The target is a 4-fold beta flower domain-containing protein from Hyphomicrobiales: MDFHDQNGRATHYIDQGGVLYTWAGMAVGVLYGSDLYDNQGNQIGIVESGWIRDLSGDAVAFARGASGGPLPPVTKVQPVKGVPEVPPVPAVPAIPQVRAVPSLRWSGYSLDDILHVR

The starting design is a 66-residue minibinder: SAEEARFQAALFQMLIIMRDAVLAGNPDFDEIKAEFERKNPMSPERRAKYERDLEEAERLIRELAR

Modelled complex:
């Protein structure tokens, strides 16, 4: 599933096994159920109805056909995906946070911000 | 590689299942590990690393119940 930022640019994708990649192919997180974790084992967001949301319930990224969020922009042409890189060392998962109510707002944070990737 | 990223993700997902089991009062991981190992066959080198990493991870997960 391919995810786009607030400007409609493809930035990340989640593969069939639940690995979250940057478009360049860097493994930056893992999905389990609706809960999105970073490489440090901390829950950083929720994936539901085509949205990635931060822990406050605000929209961070969208897939085509997402519902129940802010009006998504027209998606831009997707570049070629990078070759997957070496995965990070596994971490012990932290206790998941209580799920916040989904909002109709864009987050003030990007997906890279909440993943703490640079 | 994509294969290695998927293995590490599956391992992390198993640790989530173990955490949930411990928090629900069931610290017996035997069936959880058996299912993972059946679904994710390993080379001898990968298995040796997995067993070392898992031993430490199980210890840390059990600390969550204390």
């Amino acid at each position: 599933m391919d995810f786009h930022d607030q400007n409609g640019r493809a930035t990340h994708y989640i593969d069939q096994g639940g690995v979250l990649y940057t478009w360049a192919g860097m493994a930056v997180g893992v999905l389990y159920g609706s809960d999105l974790y970073d490489n440090q084992g901390n829950q950083i967001g929720i994936v539901e109805s085509g949205w990635i949301r931060d822990l406050s319930g605000d929209a961070v990224a969208f897939a085509r056909g997402a519902s129940g969020g802010p009006l998504p922009p027209v998606t831009k042409v997707q570049p070629v995906k990078g070759v997957p890189e070496v995965p990070p060392v596994p971490a012990v998962p932290a206790i998941p946070q209580v799920r916040a109510v989904p909002s109709l707002r864009w987050s003030g944070y990007s997906l890279d911000d909440i993943l703490h990737v640079r | 590689s994509a294969e290695e990223a998927r293995f590490q993700a599956a391992l992390f997902q198993m640790l989530i299942i173990m955490r949930d089991a411990v928090l629900a009062g069931n610290p017996d991981f035997d069936e959880i590990k058996a299912e993972f190992e059946r679904k994710n066959p390993m080379s001898p080198e990968r298995r040796a690393k997995y067993e070392r990493d898992l031993e430490e991870a199980e210890r840390l997960i059990r600390e969550l119940a204390r």

The target site combines strand residues, including Val30, Tyr32 and Tyr37, with a proline-rich loop running from Val86 to Pro96. The binder lays helix 1 across both, while helix 3 reaches the target's Val92. All structures and effects on binding described here come from computational prediction, not laboratory measurement.

The variant with Q8R and I17E is predicted to bind much worse than the start. In helix 1, Gln8 rests on the target's Pro87 and Pro90, and Ile17 on its Tyr32. The variant has no reliable pose. A charge beside that aromatic ring may be costly, but the two effects cannot be separated.

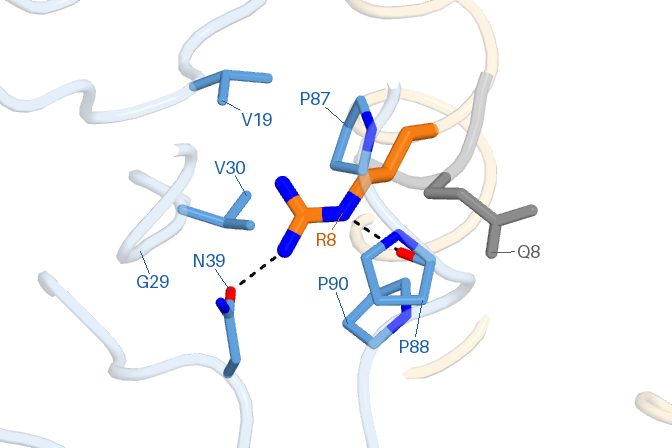
Q8R near the target's Pro87, Pro88 and Pro90, with the old side chain gray, the new one orange and target residues blue. In every panel, a dashed line is a polar contact in that particular model; the discussion ignores those that don't recur across predictions.

With F12T in place, the binder appears to fall far below the working design. Phe12, in helix 1, spans the target's Val30, Tyr37, Gly41, Ala91 and Pro93. Small, polar threonine probably cannot fill this space between strands and loop, and the binder's placement becomes uncertain.

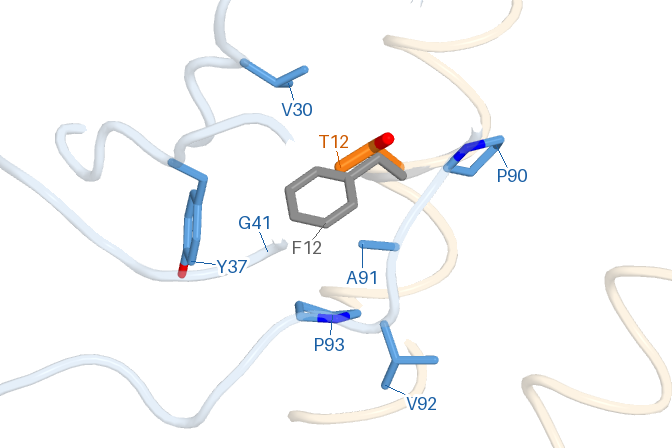
F12T, laid onto the earlier pose, among the target's Val30, Tyr37 and Pro93.

Adding S1N and L15A shifts predicted binding sharply downward. The binder's Ser1 only grazes the target loop, whereas Leu15 in helix 1 lies against the target's Pro93. No dependable complex emerges. Lost nonpolar cover on the proline is a plausible cause, though L15A is not tested alone.

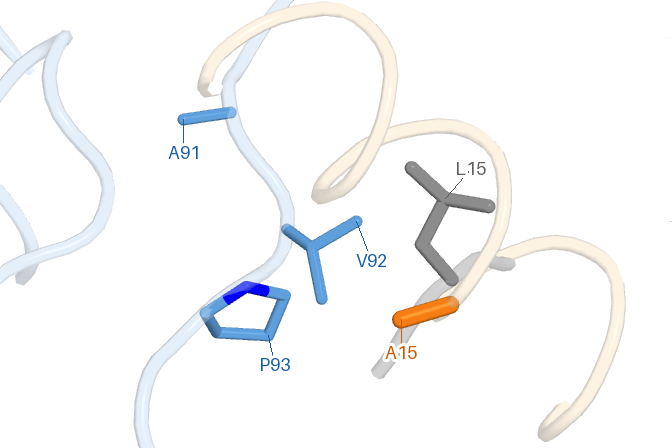
L15A beside the target's Ala91, Val92 and Pro93.

The predicted affinity with F12L trails far behind that of the working design. Leucine keeps the position hydrophobic, yet the model finds no convincing pose. This suggests that the space by the target's Tyr37 and Pro93 needs the size or flat face of phenylalanine.

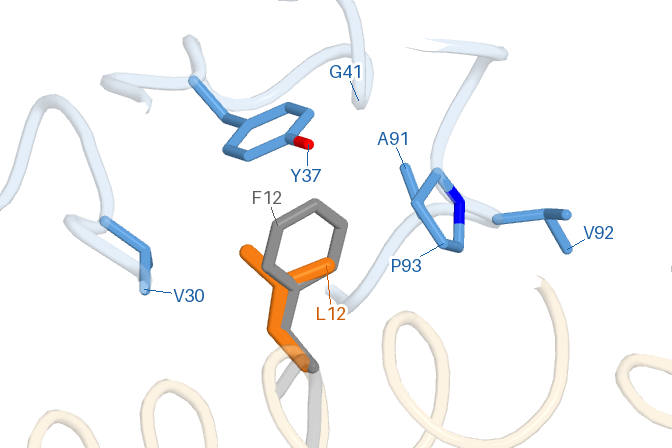
F12L, laid onto the earlier pose, near the target's Val30, Tyr37 and Pro93.

The pair S1A and L23F is a heavy loss for predicted binding. The binder's Ser1 just brushes the target's Pro84 to Val86, and Leu23 in helix 1 makes no consistent contact. These contacts do not explain why the variant lacks a settled pose.

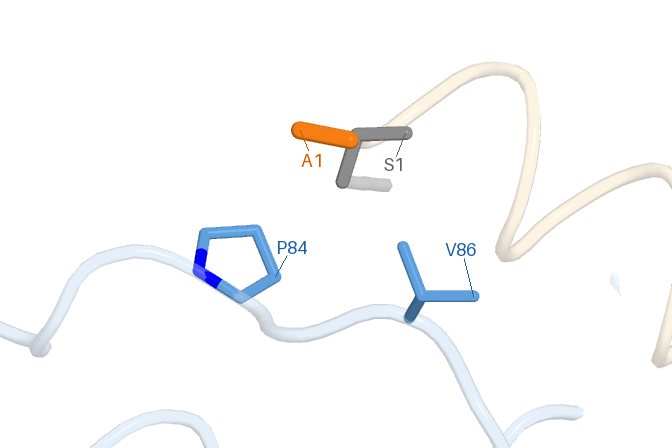
S1A near the target's Pro84 and Val86.

The model suggests that E4Q with A9D leaves affinity far lower than before. In helix 1, Glu4 skims the target's Pro87 and Ala9 sits against its Val30. Aspartate may force a charge into a snug nonpolar spot, but the pose is too uncertain to confirm this.

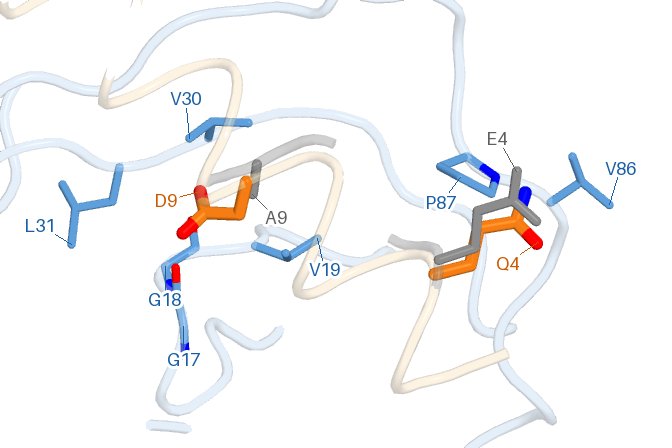
E4Q and A9D, laid onto the earlier pose, near the target's Gly17, Val30 and Pro87.

The variant with F12H and L60I is expected to bind much worse. Histidine puts a smaller, more polar ring in Phe12's place, while isoleucine reshapes the helix 3 side chain that meets the target's Val92. No trustworthy pose results, as with the other Phe12 replacements, although L60I may contribute.

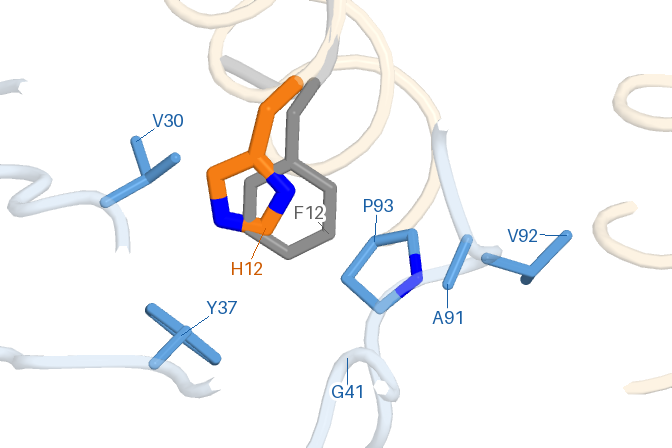
F12H, laid onto the earlier pose, among the target's Val30, Tyr37 and Pro93.

With A57K in place, the binder is predicted to outbind the working design by a wide margin. Ala57, in helix 3, hardly reaches the target's Val92. Lysine lies against that valine and hydrogen-bonds to the backbone of the target's Pro90. Proline-rich loops have few backbone donors but still offer carbonyl oxygens, which likely suits a long side chain with a donor at its tip.

Helix 1 contacts shift too: Leu15 gains the target's Pro90 and Leu23 its Ile95, while Ala2, Ala5 and Ala9 lose its Pro84, Tyr21 and Val30, respectively. A57K is carried into the working design.

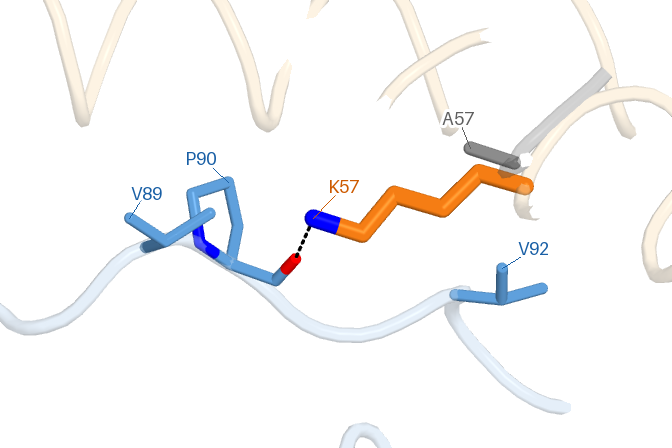
A57K beside the target's Val89, Pro90 and Val92.

Placing R19M and K57Y in the working design shifts modelled binding steeply downward. Arg19, in helix 1, hydrogen-bonds to the target's Tyr37 and Ala94 backbone and lies along its Pro93 and Pro96. Methionine cannot make those bonds, and tyrosine may not reproduce Lys57's link to the loop. The pose is unresolved, and either change could be responsible.

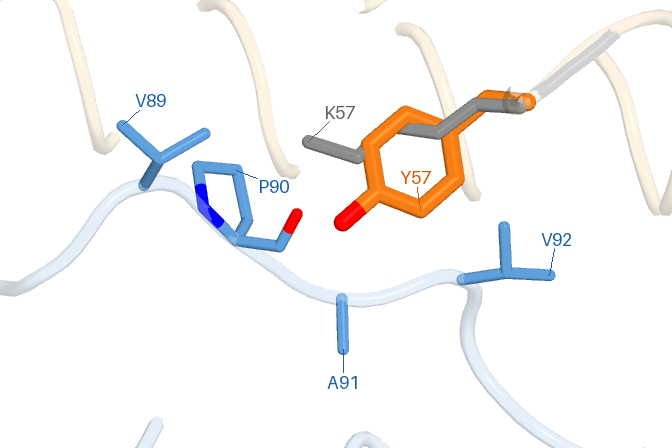
K57Y, laid onto the earlier pose, near the target's Pro90 and Val92.

The computed affinity with R19Q falls well short of the working design's, with no reliable pose. Glutamine can donate hydrogen bonds, but it is shorter than arginine and uncharged, so it probably cannot bridge the target's Tyr37 and Ala94.

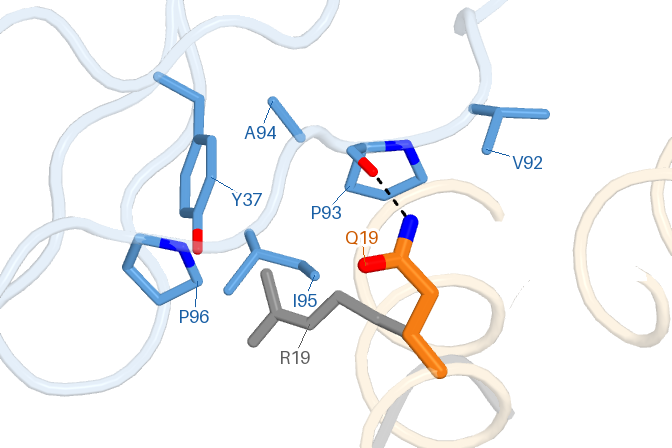
R19Q near the target's Tyr37, Ala94 and Pro96.

K57S counts as a large loss for predicted binding. Serine loses the hydrogen bond to the target's Pro90 and only brushes its Val92, much like the original alanine. Polarity without reach seems insufficient here.

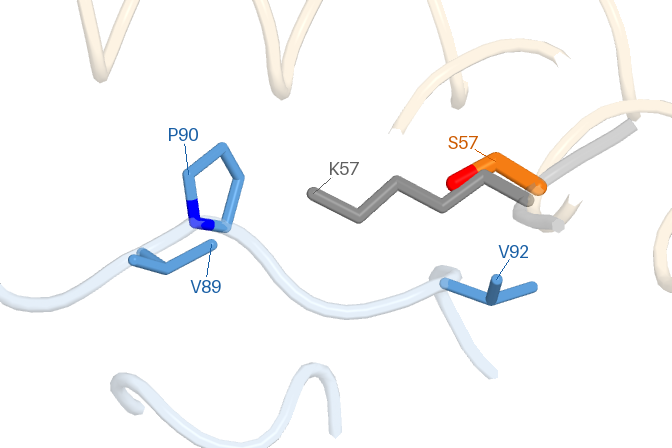
K57S beside the target's Pro90 and Val92.

The model suggests that L11I with I61A lowers affinity greatly. Leu11 in helix 1 covers the target's Pro90, and Ile61 in helix 3 meets its Val92. Altering the branching of one and shortening the other may loosen the fit around the loop, though the variant cannot be placed with confidence.

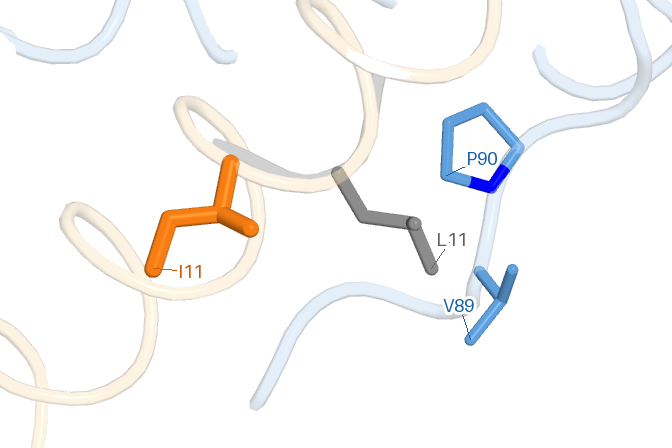
L11I near the target's Val89 and Pro90.

The L15M variant is predicted to bind worse. Methionine keeps leucine's contacts with the target's Pro90 and Pro93 and adds Val92. The binder's Ala2, Ala5 and Ala9 regain their earlier contacts, but Gln8 loses the target's Val89 and Arg19 its Pro93. The longer side chain may seat the helix less favorably despite touching more residues.

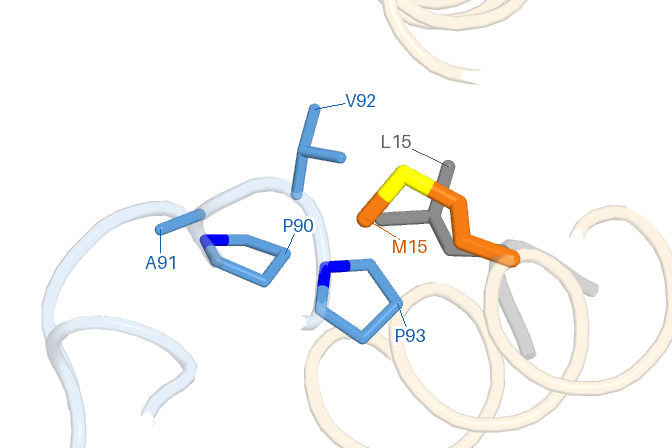
L15M against the target's Pro90, Val92 and Pro93.

With L11N and I61T in place, the binder appears to underperform the working design by far. Both changes put polar groups where hydrocarbon meets the target's Pro90 and Val92, whose side chains cannot hydrogen-bond. That mismatch may explain why no stable pose is found.

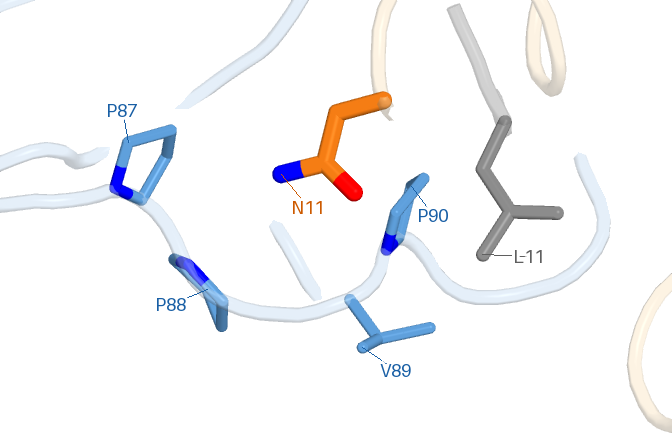
L11N near the target's Val89 and Pro90.

L60F moves predicted binding strongly in the unfavorable direction. Leu60 in helix 3 sits against the target's Val92, whereas phenylalanine makes only glancing contact. The rigid ring seems to fit this small branched side chain poorly.

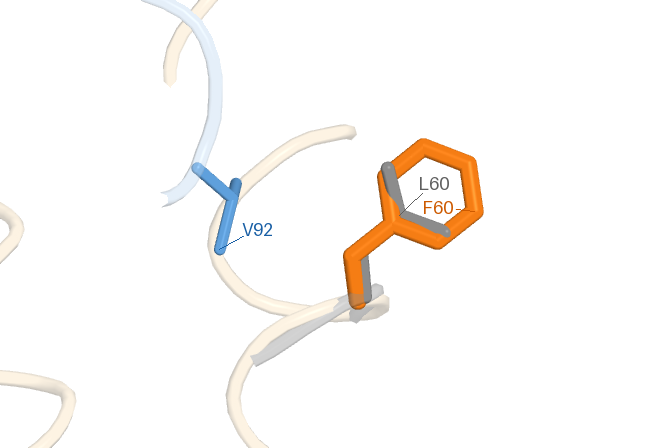
L60F beside the target's Val92.

The expected affinity with L15W and I16M lags far behind the working design's. In helix 1, Leu15 covers the target's Pro90 and Pro93, and Ile16 fits among its Tyr32, Tyr37 and Pro93. Tryptophan may crowd the loop and methionine may fit less neatly, but there is no credible pose to inspect.

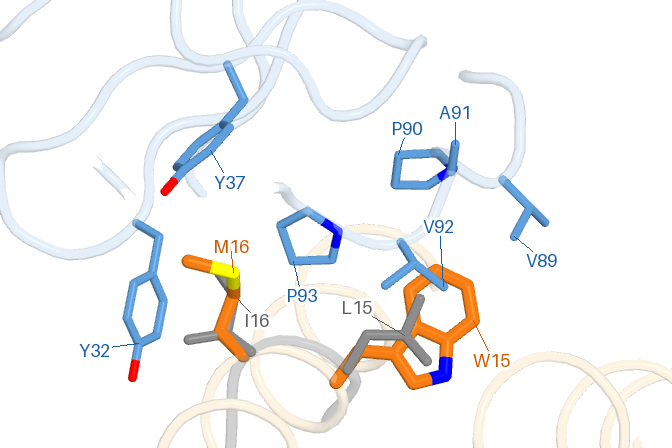
L15W and I16M near the target's Tyr32, Tyr37, Pro90 and Pro93.

Together, Q8R and I16V are a large win for predicted binding. The binder's Gln8 touches the target's Val89 and Pro90, whereas arginine runs along Val86, Pro87 and Val89 and hydrogen-bonds to the Pro87 backbone. The smaller Val16 keeps the target's Tyr32 and Pro93 but gives up Tyr37.

Another donor reaching the loop backbone may help, though neither change is isolated. The earlier loss with Q8R could therefore reflect its partner I17E or the absence of Lys57. Both changes are carried forward.

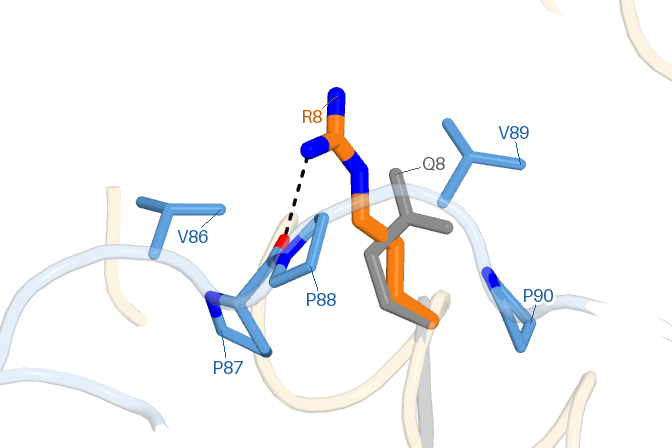
Q8R along the target's Val86, Pro87 and Val89.

The best design combines Q8R, I16V and A57K, has a confidently modelled interface and is predicted to bind far better than the start: SAEEARFRAALFQMLVIMRDAVLAGNPDFDEIKAEFERKNPMSPERRAKYERDLEEKERLIRELAR

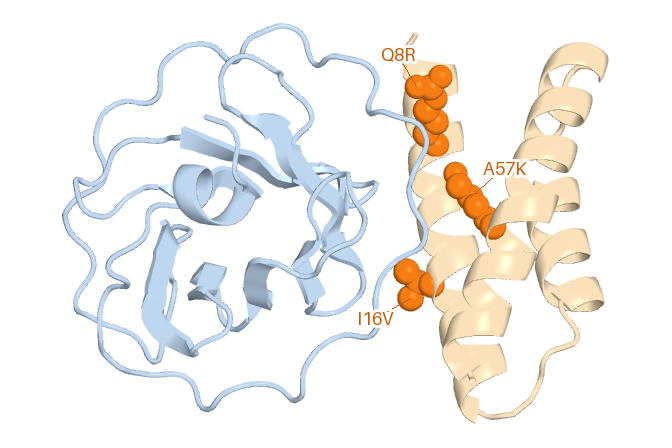
The whole final complex, with the target pale blue, the binder pale orange and side chains that differ from the start as orange spheres.

The predictions favor a binder that covers the target's proline-rich loop with closely fitted nonpolar side chains and reaches its backbone with long hydrogen-bond donors. Binder position 12 prefers phenylalanine, spanning the target's Val30, Tyr37, Pro90 and Pro93. Lys57 bonds to the target's Pro90, and Arg19 bridges its Tyr37 and Ala94. Arg8, bonded to the target's Pro87, is favored in combination with Val16 against its Tyr32 and Pro93.

Around these, the predictions favor keeping the binder's Leu11 and Leu15 on the target's Pro90, with Leu15 also on Pro93, and Leu60 and Ile61 on its Val92. They argue against shrinking Phe12, shortening the donors at 19 and 57, or putting longer or bulkier side chains at 15 and 60. On the weaker evidence of paired changes, they also discourage acidic residues at binder positions 9 and 17 and polar ones at 11 and 61.